Design review of a nanobody against a DUF503 protein

The target is the DUF503 domain-containing protein of Dolosicoccus paucivorans: MSYVIVTAYEVELYFFESHHLKDKRRVLKSLIQRGRQRFGLSISEVDHLDHWQTGTIGLAIVSNSDSHNERIIDRFLKAIEEWYPVEITKLSRY

The starting nanobody (VHH) is: QVQLVESGGGLVQPGRSLRLSCAASGYLLADFHIAWYRQAPGKQRELVASIRLVKGNNYADSVKGRFTISRDNGKNTVYLQMNSLKPEDTAVYYCNVPGDDYWGQGTQVTVSS

A model of the two together, with the target as the first chain:
């Protein structure tokens, strides 16, 4: 029996210190890089690419446990609000 | 953008309670960070309380211990329970998703003897 569990989310972010597109993109680039490196996430911006203050990321992780995947994702989501001037405004599981 | 409708305001005496409602159609509010704001005449709109997605709820210092934000996913509604109301709480109250430019009509709360 297979134990391949993929957990994925769409996350909308509000960049409350951003004043133009390059401000958002700088923060978002760092956020995505840390998601990949520190949390092992597959992660990219997937909507609002040209919006200066809103961004939408898609993220996913695979393991043999949904609860493990959810724990990693929860830690990431909490960390980005601590590390960056962002608010998570929408969170939808795929 | 999510369009939200506020209700439940009214005229009450100091020390009484009101519960405000924030409702949406076409969207699951469970997926959103929802915040209540208020604006008194001649003053800027201020954050009152928010129900967040990954952190605990947040409250302005002036309302801590008196106001409670909550959600009922079965009714797709976010509430602001306002206890021990004071004249200083008199304002138009709005709910919104932080960063969203659309604001509803709001609901008037008046606390007066």
């Amino acid at each position: 029996m297979s134990y391949v569990i993929v957990t994925a989310y769409e996350v909308e972010l509000y960049f409350f210190e951003s004043h133009h597109l390059k401000d958002k993109r700088r923060v978002l680039k760092s956020l995505i890089q840390r998601g990949r490196q520190r949390f092992g996430l597959s992660i990219s911006e997937v909507d609002h690419l040209d919006h200066w203050q809103t961004g939408t990321i898609g993220l996913a992780i695979v393991s043999n446990s949904d609860s493990h995947n959810e724990r990693i994702i929860d830690r990431f989501l909490k960390a980005i609000e601590e590390w960056y001037p962002v608010e998570i405004t929408k969170l939808s599981r795929y | 953008q999510v369009q939200l409708v506020e209700s439940g305001g009214g005229l009450v005496q100091p020390g009484r309670s009101l519960r405000l409602s924030c409702a949406a159609s076409g969207y699951l509010l469970a997926d959103f960070h929802i915040a209540w704001y208020r604006q008194a005449p001649g003053k800027q709109r201020e954050l009152v309380a928010s129900i967040r997605l990954v952190k605990g709820n947040n409250y302005a210092d002036s309302v801590k211990g008196r106001f409670t934000i909550s959600r009922d996913n079965g009714k797709n509604t976010v509430y602001l329970q306002m206890n021990s109301l004071k004249p200083e709480d008199t304002a138009v109250y709005y709910c919104n998703v932080p960063g969203d430019d659309y604001w509803g009509q709001g609901t008037q709360v008046t606390v007066s003897s």

The site combines a strand running from target E87 to S92, a helix bearing target L77, K78 and E81, and target Y14 on another strand. At the start, the binder's CDR1 makes backbone hydrogen bonds from D31 to target L91 and from H33 to target T89, while F32 rests against target K90. In CDR2, L53 lies on the strand, V54 reaches both strand and helix, and K55 forms a salt bridge with target E81. V97 in CDR3 meets target T89.

Numbering is sequential along each chain and follows no antibody scheme. All structures and binding effects here are computed, and none is measured. Each candidate changes the best binder so far, called the reference, and is compared with it.

1. Scoring H33I suggests much poorer predicted binding to the target. In the reference, H33 pairs its backbone with target T89 and also lies against that residue. With isoleucine, the binder has no reliable placement. A purely hydrophobic side chain may be a poor fit beside this backbone pairing.

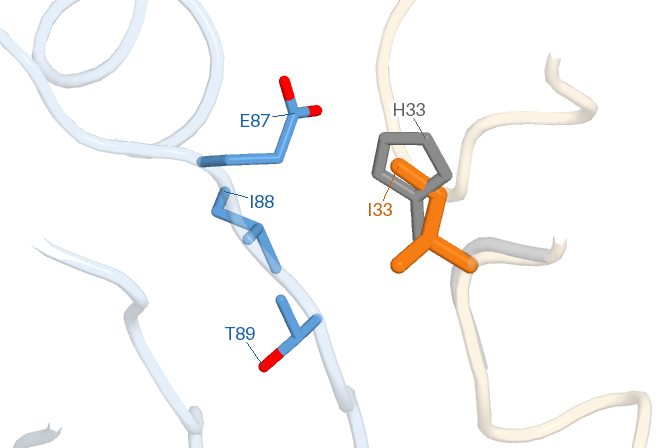
H33I beside target E87, I88 and T89, with the old side chain in gray, the new one in orange and target residues in blue. Only one of the repeated predictions is pictured each time, with dashes for its possible hydrogen bonds; only those that persist from model to model count as bonds in the text.

2. The short version for D31L with G99Y: far worse binding is expected. Reference D31 bonds to the backbone of target L91, and G99 in CDR3 only grazes target Y14. The candidate removes a charge at one position and adds a large ring at the other. No dependable complex emerges, and either change could be responsible.

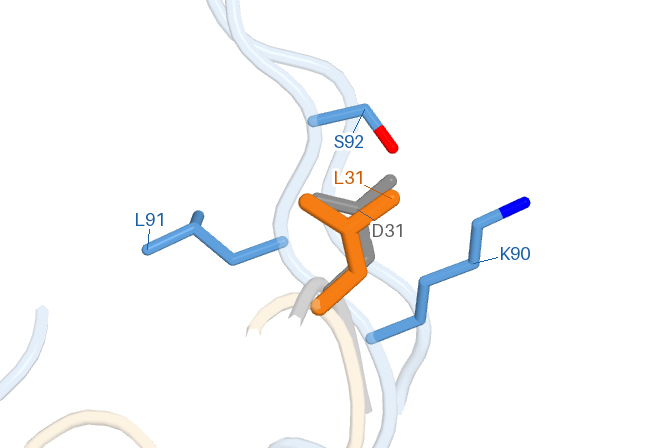
D31L shown with target K90, L91 and S92.

3. The variant with H33V and G99E is predicted to lose much of its affinity. Valine replaces the histidine ring at target T89, while glutamate brings bulk and charge near target Y14. The candidate's bound position is uncertain. The result echoes isoleucine at 33, although the loss of glycine may matter as much.

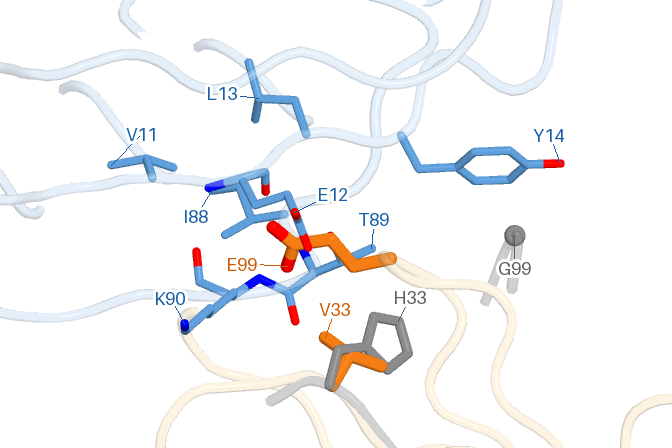
H33V and G99E laid onto the reference pose, with target V11 to Y14 and I88 to K90.

4. Scoring D31Q with V54W suggests far weaker predicted binding. V54 sits among target L77, E81 and I88, where helix meets strand, and tryptophan may be too large for that space. Glutamine also removes the charge from the residue paired with target L91. Without a trustworthy structure, neither explanation can be checked.

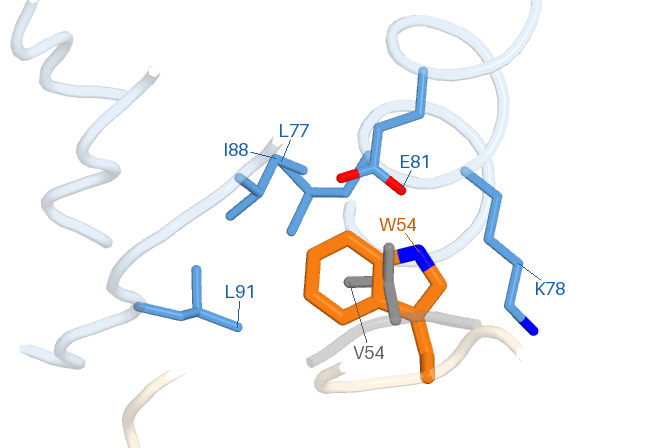
V54W among target L77, K78, E81, I88 and L91.

5. The short version for L53Q: much worse binding is predicted. Leucine covers target I88, T89 and K90, whereas the glutamine candidate finds no convincing fit. This single change suggests that the patch favors a hydrophobic partner, since covering an amide is costly unless it finds hydrogen bonds.

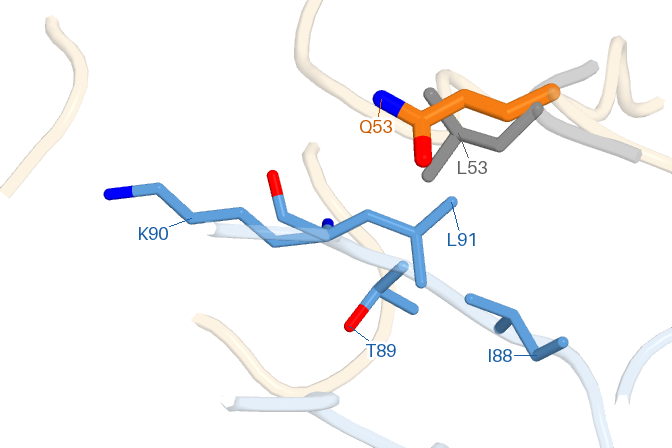
L53Q against target I88, T89, K90 and L91.

6. The variant with F32N and P98Y is expected to lose affinity sharply. It gives up the aromatic ring lying on target K90 and replaces a CDR3 proline that brushes target Y14 and T89. The new contacts cannot be read with confidence. Lost packing and an altered loop shape are both plausible causes.

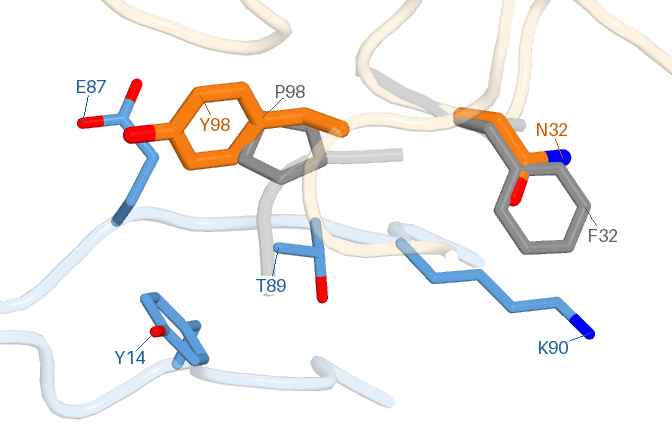
P98Y and F32N with target Y14, E87, T89 and K90.

7. Scoring H33T suggests better predicted binding to the target. Threonine gives up the histidine's packing against target T89, keeps the backbone pairing, and adds a hydrogen bond to the backbone of target I88. Binder V54 also gains contact with target K78. Threonine is branched like the isoleucine and valine tried here, so its hydroxyl is the likely advantage. H33T is carried forward in the new reference.

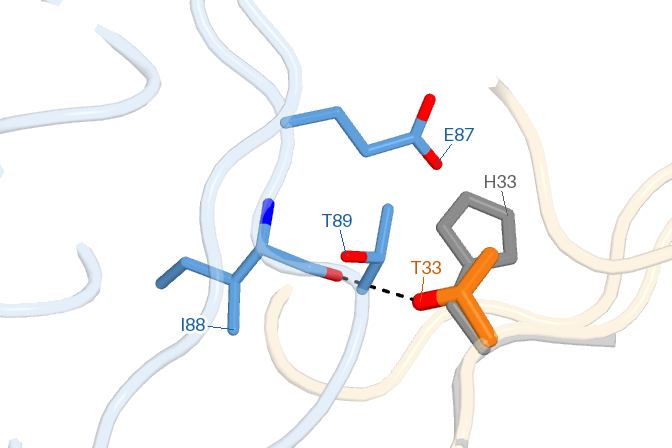
H33T next to target E87, I88 and T89.

8. The short version for D31Y with P98W: far worse binding is expected. In the current reference, P98 rests on target Y14 and T89, and D31 still pairs with target L91. The candidate cannot be placed reliably. Large rings may crowd either end of the target strand, but the two effects are not separated.

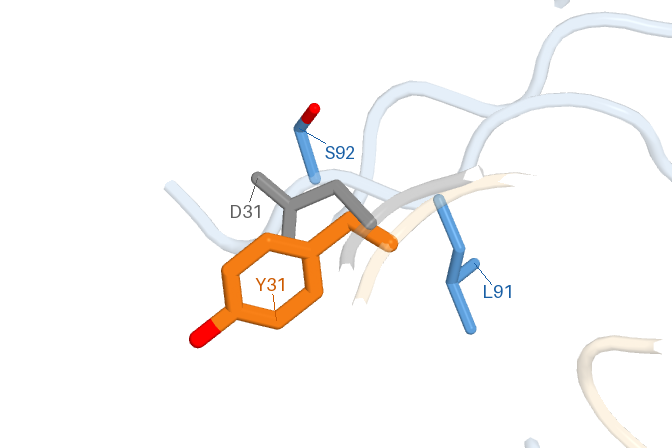
D31Y laid onto the reference pose, near target L91 and S92.

9. The L53F variant is predicted to lose affinity. Phenylalanine keeps the leucine's contacts with target I88 and K90 and trades T89 for L91. Meanwhile, binder P98 leaves target Y14 and meets target E87. These exchanges do not clearly explain the loss, though a flat, rigid ring may fit the strand less well than leucine.

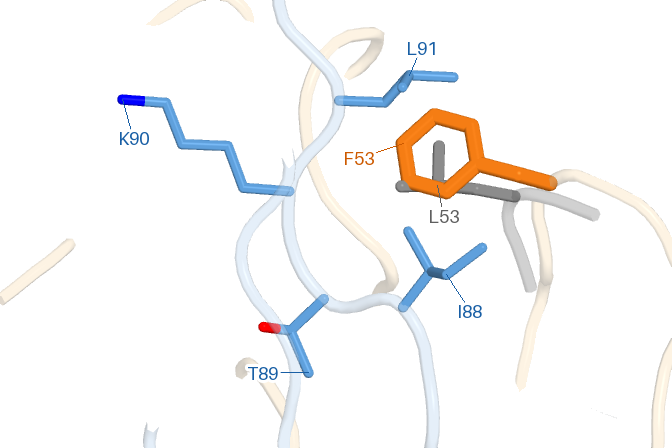
L53F over target I88, T89, K90 and L91.

10. Scoring D31R with P98L suggests much poorer modelled binding. Arginine reverses the charge beside target L91, and leucine removes the proline's backbone constraint beside target Y14 and T89. No credible bound arrangement is available to show which matters more.

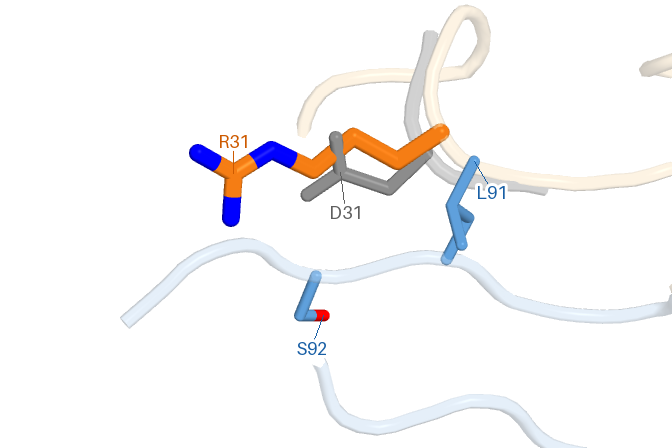
D31R beside target L91 and S92.

11. The short version for K55I with G99N: binding is predicted to be much weaker. Reference K55 lies against target E81 and hydrogen bonds to its backbone. An isoleucine side chain offers neither a donor nor a positive charge, which may explain why the complex becomes uncertain. Replacing the flexible glycine near target Y14 could also contribute.

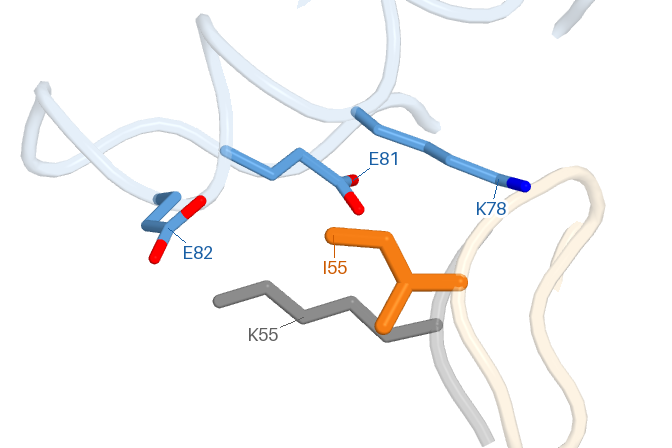
K55I with target K78, E81 and E82.

12. The variant with F32Y and K55R is predicted to gain affinity. Tyrosine keeps the ring on target K90 and adds a hydrogen bond to it. Arginine stays against target E81, with a salt bridge in place of the lysine's bond to the backbone. Binder P98 gains target E87, while both P98 and L53 lose their packing with target T89. Each change plausibly improves a polar contact while preserving the character of the side chain, but neither is isolated. Both enter the reference.

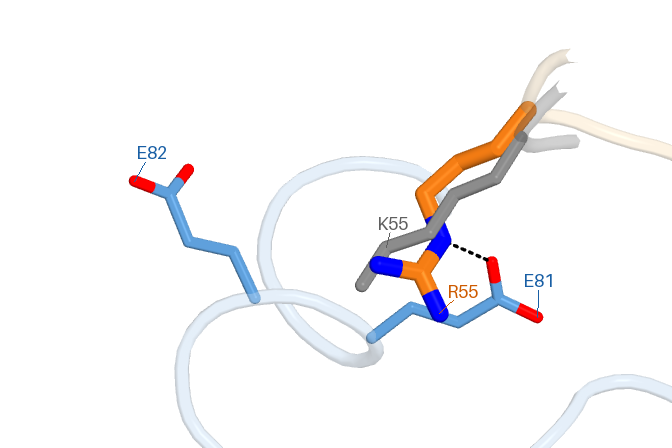
K55R beside target E81 and E82.

13. Scoring R55K with P98L suggests far poorer predicted binding. Lysine touches target E81 and E82 but lacks the arginine's salt bridge. Leucine keeps the proline's contact with target E87 and adds target T89, which binder V97 loses. A new salt bridge from binder R52 to target E87 evidently does not compensate. Earlier references carry lysine, which casts suspicion on P98L without proving it responsible.

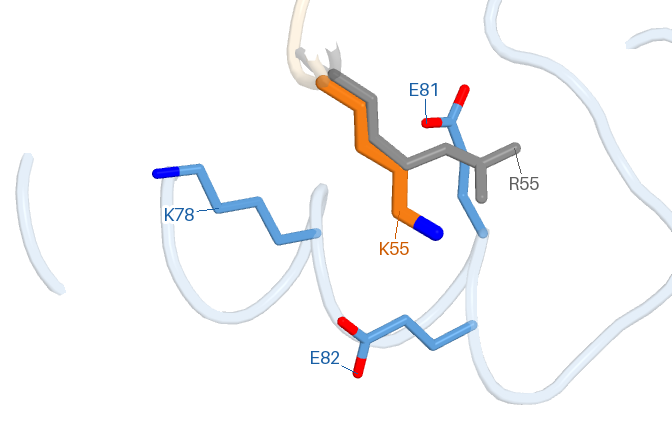
R55K near target K78, E81 and E82.

14. The short version for L28N with D31E: better binding is expected. Glutamate keeps the aspartate's charge and its backbone pairing with target L91, and now both touches and hydrogen bonds to target S92. Binder Y32 loses its hydrogen bond to target K90. Position 28 in CDR1 makes no lasting target contact before or after, so the glutamate's longer reach is the more visible explanation, though an indirect effect of L28N remains possible. Both changes are carried forward.

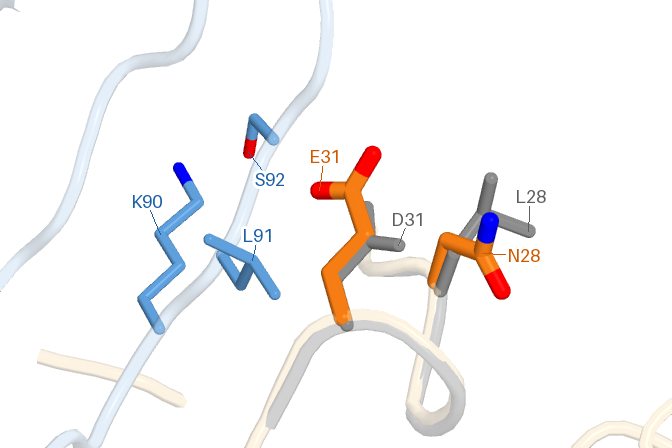
D31E and L28N with target K90, L91 and S92.

15. The Y32T variant is expected to lose a great deal of affinity. Tyrosine lies against target K90, whereas threonine only skims target T89 and K90. Binder E31 also loses its hydrogen bond to target S92, P98 moves from target E87 to Y14, and R55 gains a bond to the backbone of target E81. The ring probably covers the lysine's hydrocarbon stem and helps to position CDR1.

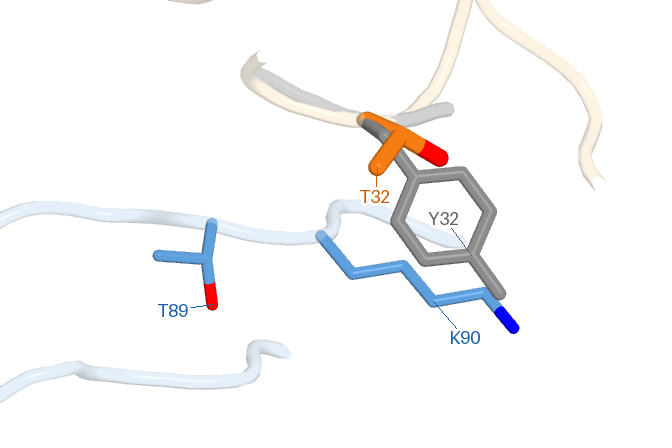
Y32T alongside target T89 and K90.

16. Scoring L53Y with R55N suggests much weaker predicted binding. Reference L53 covers target I88, K90 and L91, and R55 forms the salt bridge with target E81. The candidate, whose placement is unresolved, puts a larger ring at the first position and a short, neutral amide at the second. Either could hurt, in keeping with the other ring tried at 53 and the other uncharged residue tried at 55.

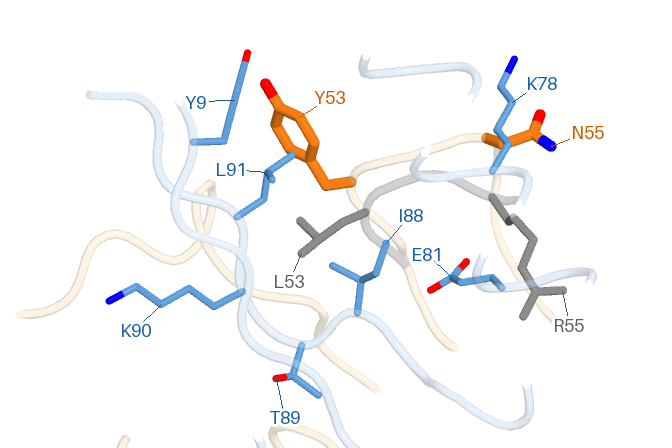
L53Y and R55N with target Y9, K78, E81 and I88 to L91.

The best design overall is candidate 14, which carries L28N, D31E, F32Y, H33T and K55R. It is predicted to bind far better than the start, and its modelled interface is moderately confident.

Its sequence is: QVQLVESGGGLVQPGRSLRLSCAASGYNLAEYTIAWYRQAPGKQRELVASIRLVRGNNYADSVKGRFTISRDNGKNTVYLQMNSLKPEDTAVYYCNVPGDDYWGQGTQVTVSS

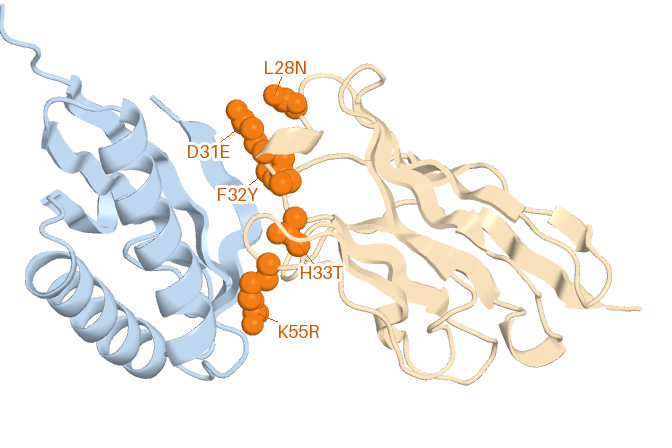
The whole final complex, with the target in pale blue, the binder in pale orange and side chains that differ from the start as orange spheres.

The predictions favor a binder that pairs its CDR1 backbone with target T89 and L91 and reinforces that pairing with side chains. Position 33 suits threonine, small and able to hydrogen bond to the backbone of target I88. Position 32 suits an aromatic ring on target K90, where packing appears to matter more than a hydrogen bond. Glutamate at 31 reaches target S92, and arginine at 55 pairs with target E81, although each improves the prediction only in company with another change. Aliphatic residues complete the interface: L53 on the strand, V54 between target L77, K78 and I88, and V97 on target T89.

The predictions disfavor a purely hydrophobic residue at 33, a small one at 32, and an amide or a ring at 53. On the weaker evidence of paired changes, they also argue against losing the acid at 31, adding bulk at 54, removing the positive charge at 55, or replacing P98 or G99.